The target, a DUF4157 domain-containing protein from Cupriavidus, has the sequence: MKALRNPRCLLLESRWLVPRHFDGISLGPIVLLRPGVSAGLIAHELVHVRQFWRRPFTHGPRYLLSKAYRQACEVEAYRAQLEAAGRTPSRIANLARYLATKYRLDLDEETAARLLSAVSADDSPP

The starting binder, a nanobody of 119 residues, has the sequence: QLQLVESGGGLVQPGGSLRLSCEASGSGFSIIFMAWYRQAPGKQRELVAWIAVGMTPNYADSVKGRFTISRDNAKNTVYLQMNSLRPEDTAIYYCAAGAFYGDLYSLHWGKGTPVTVSS

Computed backbone of the complex, before any changes:
Amino acid sequence: MKALRNPRCLLLESRWLVPRHFDGISLGPIVLLRPGVSAGLIAHELVHVRQFWRRPFTHGPRYLLSKAYRQACEVEAYRAQLEAAGRTPSRIANLARYLATKYRLDLDEETAARLLSAVSADDSPP
Amino acid sequence: QLQLVESGGGLVQPGGSLRLSCEASGSGFSIIFMAWYRQAPGKQRELVAWIAVGMTPNYADSVKGRFTISRDNAKNTVYLQMNSLRPEDTAIYYCAAGAFYGDLYSLHWGKGTPVTVSS
Repeated sequence: MKALRNPRCLLLESRWLVPRHFDGISLGPIVLLRPGVSAGLIAHELVHVRQFWRRPFTHGPRYLLSKAYRQACEVEAYRAQLEAAGRTPSRIANLARYLATKYRLDLDEETAARLLSAVSADDSPP
Repeated sequence: QLQLVESGGGLVQPGGSLRLSCEASGSGFSIIFMAWYRQAPGKQRELVAWIAVGMTPNYADSVKGRFTISRDNAKNTVYLQMNSLRPEDTAIYYCAAGAFYGDLYSLHWGKGTPVTVSS
């Protein structure tokens, strides 16, 4: 098992710690990754670490109990994934389908695709 | 600001080699992974090679066996050794780093270094 230790997160690379249906998962500041995952997935999971640190005591409950918060979190993470993996039409369509179907949201695929097609710009003010 | 400075691009004949370098600098940043991307004219930027600190290097299928990413941990520098270059490798090559500044993760980009493979 390979590990990266950072003041804000712990990344662990293991074939055996990641559930079979996932390539990676975030548990607060801890990120578990299957070997060979894309930079896109790494970026996606690091956004969840950022979201955790933004609200370390309430991120979990907010994510579980608020569809609006969960949608915002996953849109943010998928936008970072697309930035790091590349914004291709097929990738946007696939991730939009996952966003619309896997998170118990009131969100259709067309709206999801529009949300993911919007660039999370580096020109956001600090 | 995390600054990424690429170097090593240029003109090379098919079958030749180039070594790209990217040095990261910036106070208060903790780098998690570094990557090389390329963008050919009229095409979308694509991920070429990436490495998370302390982890196994990874490559796009189109460059496996020809390109090697490596990292100098002491200098926050990443390298891309490009061998057996082909005309389809012609692109602007960008360095990128996923990094934290405090608790804020973001992806940072260099300005790019052009690579042209042509006889």

The site spans target strands carrying Leu4, Leu11 and Glu13, a loop bearing Arg8, and a largely nonpolar helical face running from Ala39 to Trp53. The binder meets these with its three variable loops, CDR1 to CDR3, and some framework residues, and also reaches a helical patch at target Glu83 and Ala84. Numbering is sequential along each chain and follows no antibody scheme. Structures and outcomes alike rest on computed predictions, not on measurement.

Consider aspartate in place of Val53, in CDR2. Relative to the starting design, predicted affinity is raised, and the swap is kept. Both side chains rest against target Leu4. Binder Thr56 gains a backbone hydrogen bond to target Glu13, while binder Ile32 loses contact with Leu4, so the benefit may come from how the loop settles.

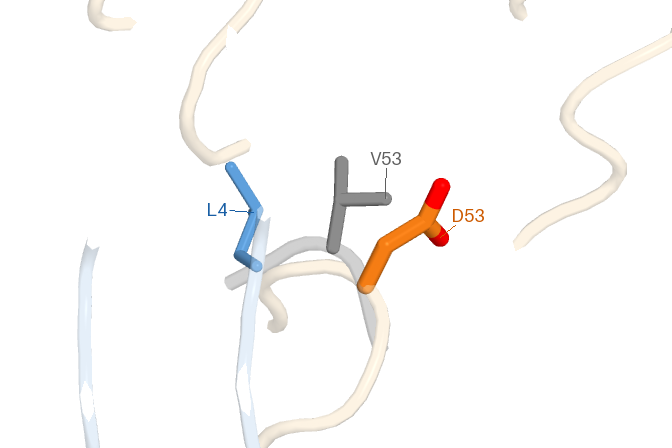
Aspartate in place of Val53 near target Leu4, with the old side chain gray, the new one orange and target residues blue. Throughout, dashed lines are the polar contacts of just the one model drawn; the text counts only contacts that most of the models share.

Predicted affinity with leucine in place of Phe33, in CDR1, turns out far lower than that of the best design so far. The phenylalanine lies against target Ala39, Ile42 and Leu46, whereas the variant yields no reliable model of the complex. Leucine is also nonpolar, but probably too small to cover this helical surface.

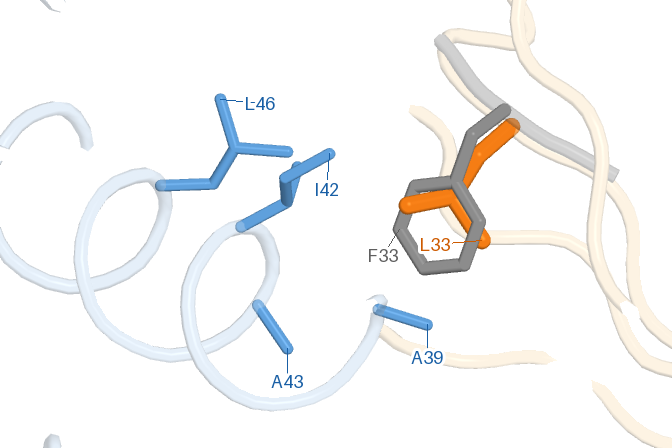
Leucine in place of Phe33, with target Ala39, Ile42, Ala43 and Leu46.

Once valine stands in place of Phe100, in CDR3, expected affinity falls sharply. In the starting design the ring reaches target Arg8, Leu46 and Val49; with valine, the binder cannot be placed with confidence. A short, branched side chain presumably cannot span the gap between the target's loop and helix.

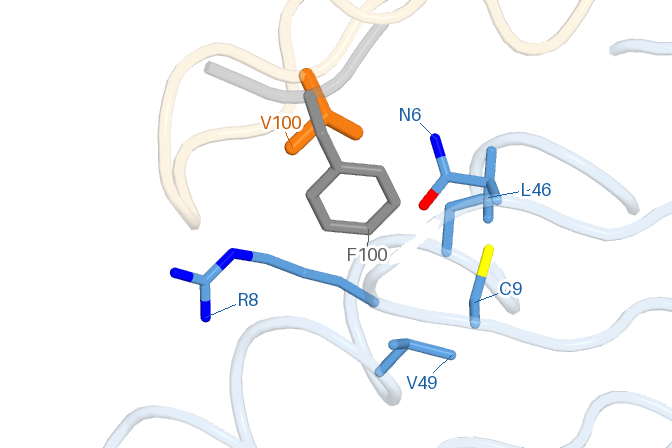
Valine in place of Phe100, with target Arg8, Cys9, Leu46 and Val49.

Phenylalanine in place of Tyr105, also in CDR3, leaves the binder about as potent in predicted binding, so tyrosine stays. Either ring lies along target Ala43, Leu46, Val47 and Arg50, and the backbone hydrogen bond to Arg50 persists. The hydroxyl appears dispensable. Contacts gained elsewhere, from binder Ile32 to target Leu4 and binder Trp109 to target Glu83, bring no clear advantage.

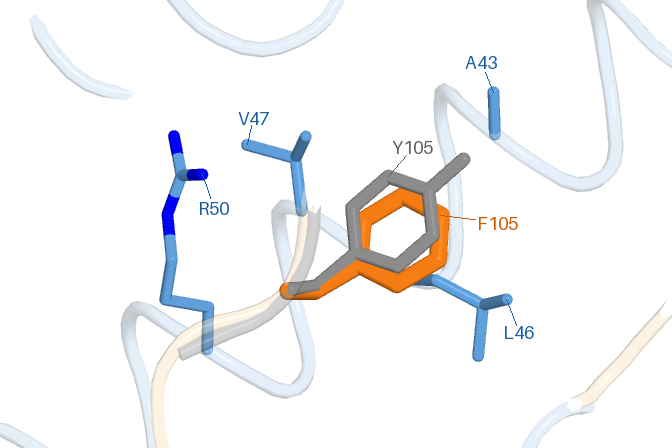
Phenylalanine in place of Tyr105, with target Ala43, Leu46, Val47 and Arg50.

In the variant with valine in place of Tyr105, predicted recognition of the target is far poorer. No dependable arrangement of the two proteins emerges. Set beside the tolerance of phenylalanine, this suggests that the target helix needs the broad surface of a ring here.

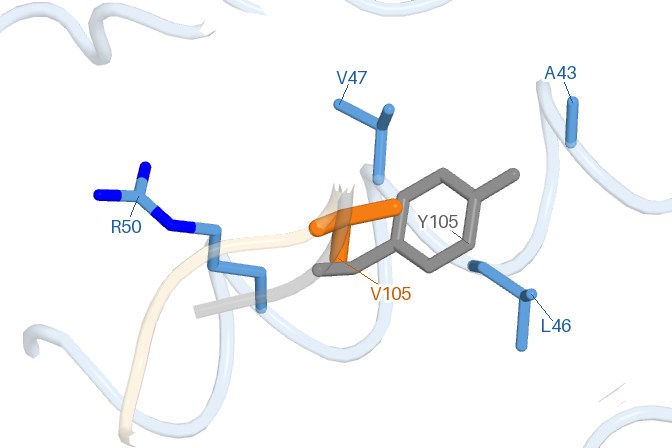
Valine in place of Tyr105, with target Ala43, Leu46, Val47 and Arg50.

Modelling suggests that, with leucine in place of Met55 in CDR2, the binder gains affinity, and this swap is carried forward. Methionine touches target Ala3, Leu4, Leu11, Leu12 and Glu13; leucine touches Lys2, Ala3, Leu11 and Glu13. Being less flexible, leucine may lose less freedom on settling against these strands. Binder Gln44 also gains a hydrogen bond to the backbone of target Arg87.

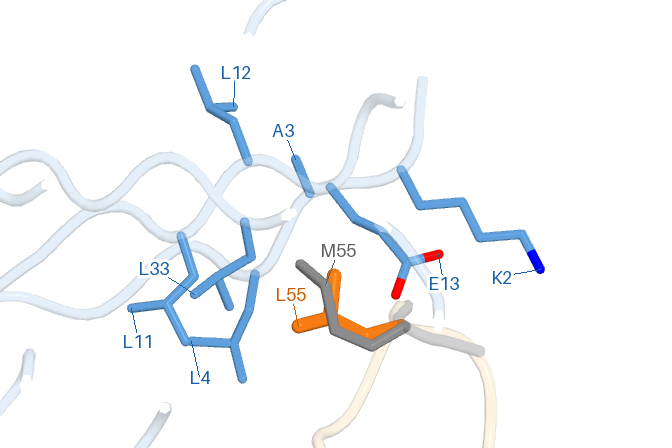
Leucine in place of Met55, with target Lys2, Ala3, Leu4, Leu11 and Glu13.

Consider alanine in place of the neighbouring Gly54. Against the best design so far, computed affinity is lowered. Both residues only graze target Lys2 and Ala3, so the contacts do not explain the loss. The loop may need a backbone shape that glycine adopts more easily.

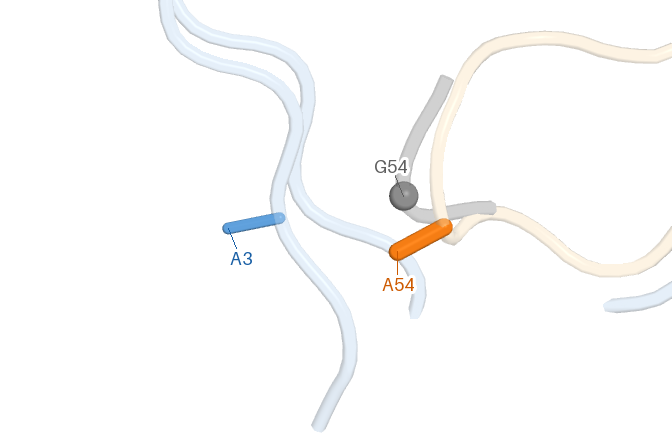
Alanine in place of Gly54, with target Ala3.

Predicted affinity with glycine in place of Leu55 turns out far lower. The swap removes the side chain that meets target Lys2, Ala3, Leu11 and Glu13, and the binder's position becomes uncertain. Lost nonpolar packing and a looser loop could both contribute.

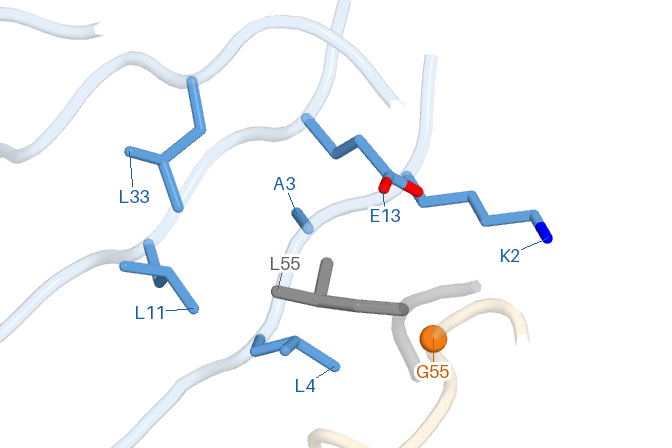
Glycine in place of Leu55, with target Lys2, Ala3, Leu11 and Glu13.

Once phenylalanine is in place of Leu107, in CDR3, expected affinity is higher, and the variant becomes the best design so far. Both residues sit against target Glu83 and Ala84, which the flat ring may cover more fully. The gain comes although binder Gln44 loses its hydrogen bond to the backbone of target Arg87.

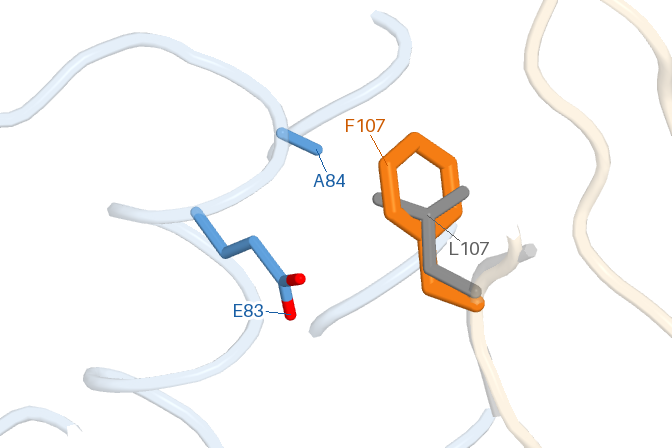
Phenylalanine in place of Leu107, with target Glu83 and Ala84.

Valine in place of Asp103, in CDR3, renders predicted binding neither clearly stronger nor weaker, and aspartate is retained. Each contacts target Arg8 and Trp53, and in the variant binder Phe100 also picks up target Leu46. A negative charge seems optional here despite the nearby arginine, perhaps because nonpolar contact compensates.

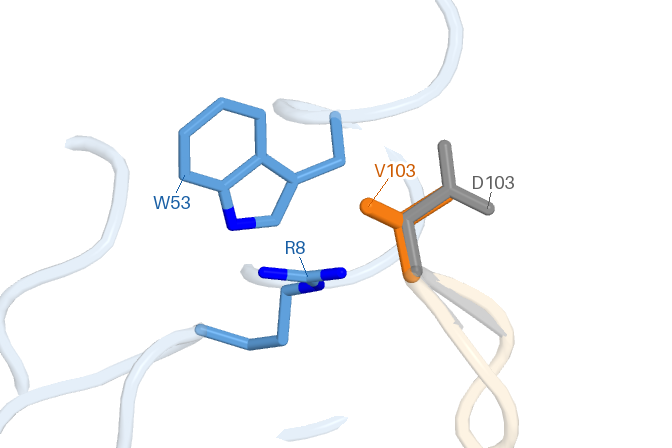
Valine in place of Asp103, with target Arg8 and Trp53.

In the variant with isoleucine in place of Leu55, modelled recognition is far poorer. In the best design so far, leucine meets target Lys2, Ala3, Leu4, Leu11 and Glu13; isoleucine keeps only Glu13. Binder Ile32 trades target Leu4 for Leu11, and binder Asp53 picks up Leu4. Since leucine and isoleucine are isomers, shape is the likely cause: branching next to the backbone appears to fit these strands badly.

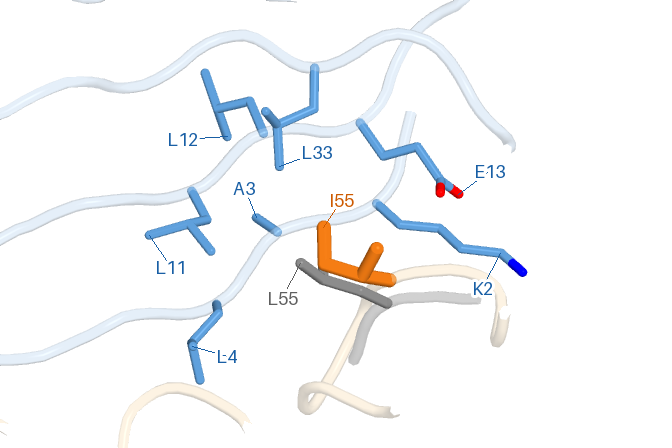
Isoleucine in place of Leu55, with target Lys2, Ala3, Leu4, Leu11 and Glu13.

Modelling suggests that, with tyrosine in place of Ile32 in CDR1, the binder loses much of its affinity. Isoleucine sits among target Leu4, Asn6 and Leu46, where strand meets helix, while tyrosine gives no trustworthy complex. The junction may be too tight for a large ring with a polar tip.

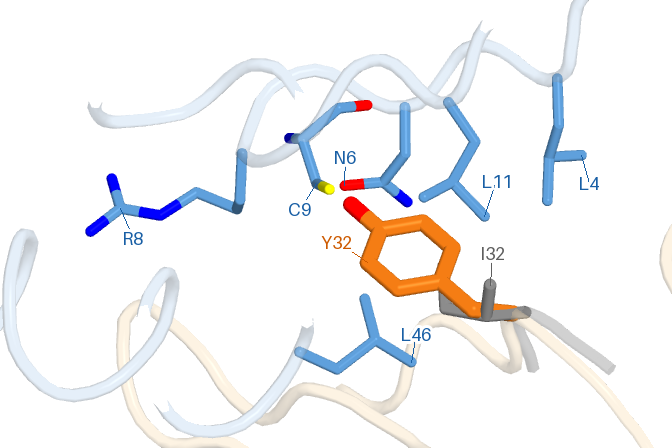
Tyrosine in place of Ile32, with target Leu4, Asn6, Leu11 and Leu46.

Consider asparagine in place of Phe107. Predicted affinity is about level with that of the best design so far, and phenylalanine stays. Asparagine gives up contact with target Ala84 but still touches Glu83, hydrogen bonding to it and to the backbone of target Ala80. Binder Trp109 meanwhile gains contact with target Ala84 and Pro126. These interactions plausibly make up for the missing ring.

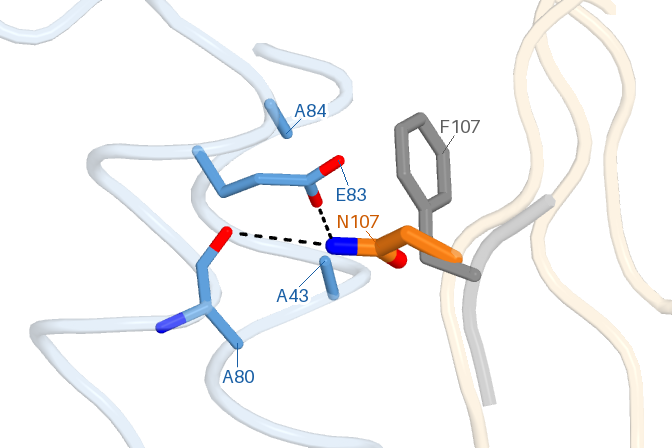
Asparagine in place of Phe107, with target Ala80, Glu83 and Ala84.

Computed affinity with glutamine in place of Leu55 turns out far lower. Leucine's fit against the target strands gives way to a complex too uncertain to interpret. Glutamine is comparable in size, but its amide is probably costly to bury beside target Ala3, Leu4 and Leu11.

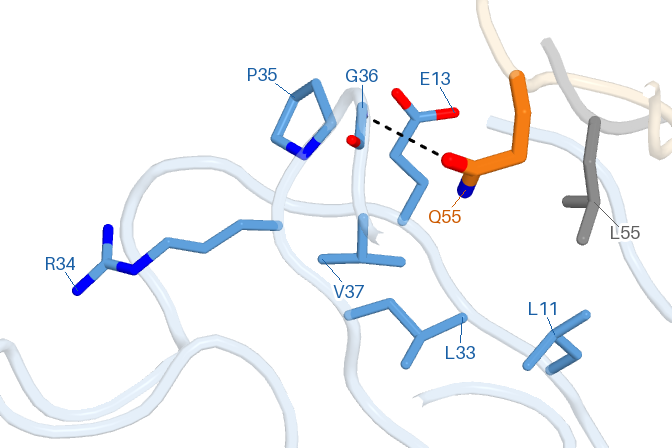
Glutamine in place of Leu55, with target Leu11, Glu13 and Leu33 through Val37.

Once isoleucine is in place of Asn58, in CDR2, predicted affinity is higher, and the swap is kept. A hydrogen bond to the backbone of target Gly36 is exchanged for nonpolar contact with target Ala39. Binder Phe33 loses target Ile42, and binder Trp50 loses both its contact with target Ser38 and its hydrogen bond to the backbone of target Val37. The contacts alone do not account for the gain, though isoleucine may be easier than an amide to withdraw from water.

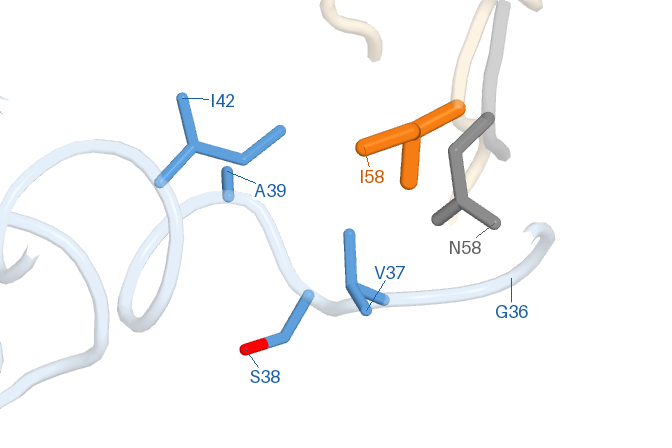
Isoleucine in place of Asn58, with target Gly36, Val37, Ser38 and Ala39.

Isoleucine in place of Phe100 renders the binder far less potent in predicted binding. In the best design so far, the ring touches target Arg8, Cys9 and Val49, whereas isoleucine reaches only Arg8. As with valine, nonpolar character seems insufficient without the ring's reach.

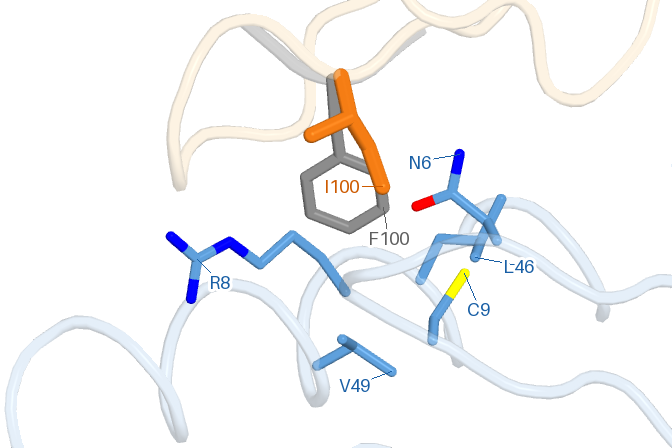
Isoleucine in place of Phe100, with target Arg8, Cys9, Leu46 and Val49.

In the variant with lysine in place of Leu55, predicted recognition is far poorer. Lysine forms a salt bridge with target Glu13 and a hydrogen bond to the backbone of target Pro35, but abandons leucine's contacts with Lys2, Ala3, Leu4 and Leu11. Binder Thr56 also loses its hydrogen bond to target Lys2. The new polar bonds apparently cannot repay these losses.

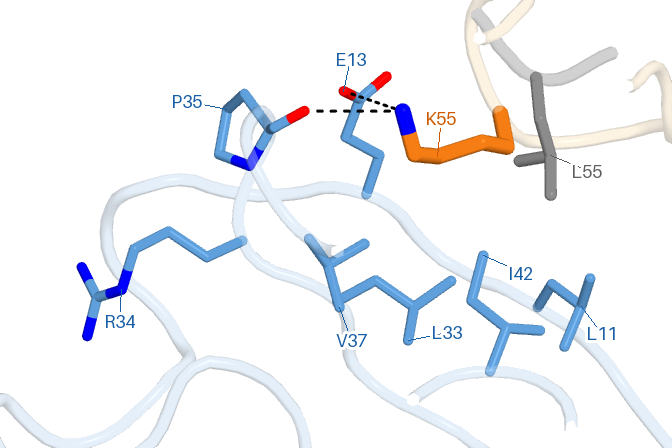
Lysine in place of Leu55, with target Leu11, Glu13 and Pro35.

The best design overall carries aspartate in place of Val53, leucine in place of Met55, isoleucine in place of Asn58 and phenylalanine in place of Leu107. It ranks far above the start, and its interface is predicted with confidence.

Its sequence is: QLQLVESGGGLVQPGGSLRLSCEASGSGFSIIFMAWYRQAPGKQRELVAWIADGLTPIYADSVKGRFTISRDNAKNTVYLQMNSLRPEDTAIYYCAAGAFYGDLYSFHWGKGTPVTVSS

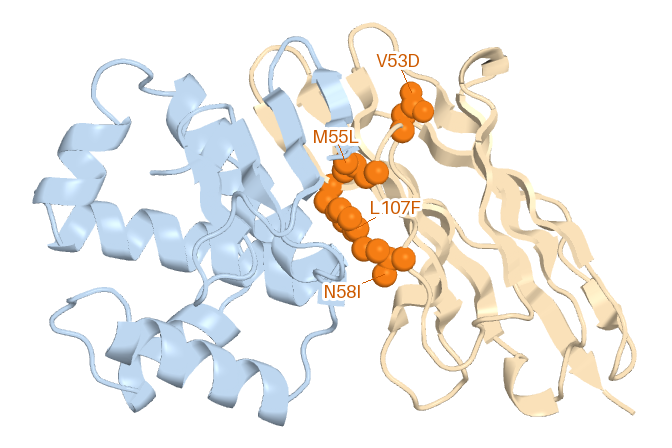
The whole final complex, with the target pale blue, the binder pale orange and side chains that differ from the start as orange spheres.

Against this target, the predictions favor an interface carried by closely fitting nonpolar side chains at binder positions 32, 33, 55, 100 and 105. Aromatic rings are preferred along the target helix and beside Arg8: phenylalanine at 33 and 100, and tyrosine or phenylalanine at 105. The target strands are best served by leucine at 55, with methionine second, supported by glycine at 54 and aspartate at 53. Isoleucine suits both 32 and 58. There is more latitude at 103, which accepts aspartate or valine, and at 107, where phenylalanine surpasses leucine and a hydrogen-bonding asparagine does about as well as the ring. The predictions argue against smaller aliphatic residues at 33, 100 or 105, tyrosine at 32, alanine at 54, and glycine, isoleucine or a polar side chain at 55, even one that gains a salt bridge.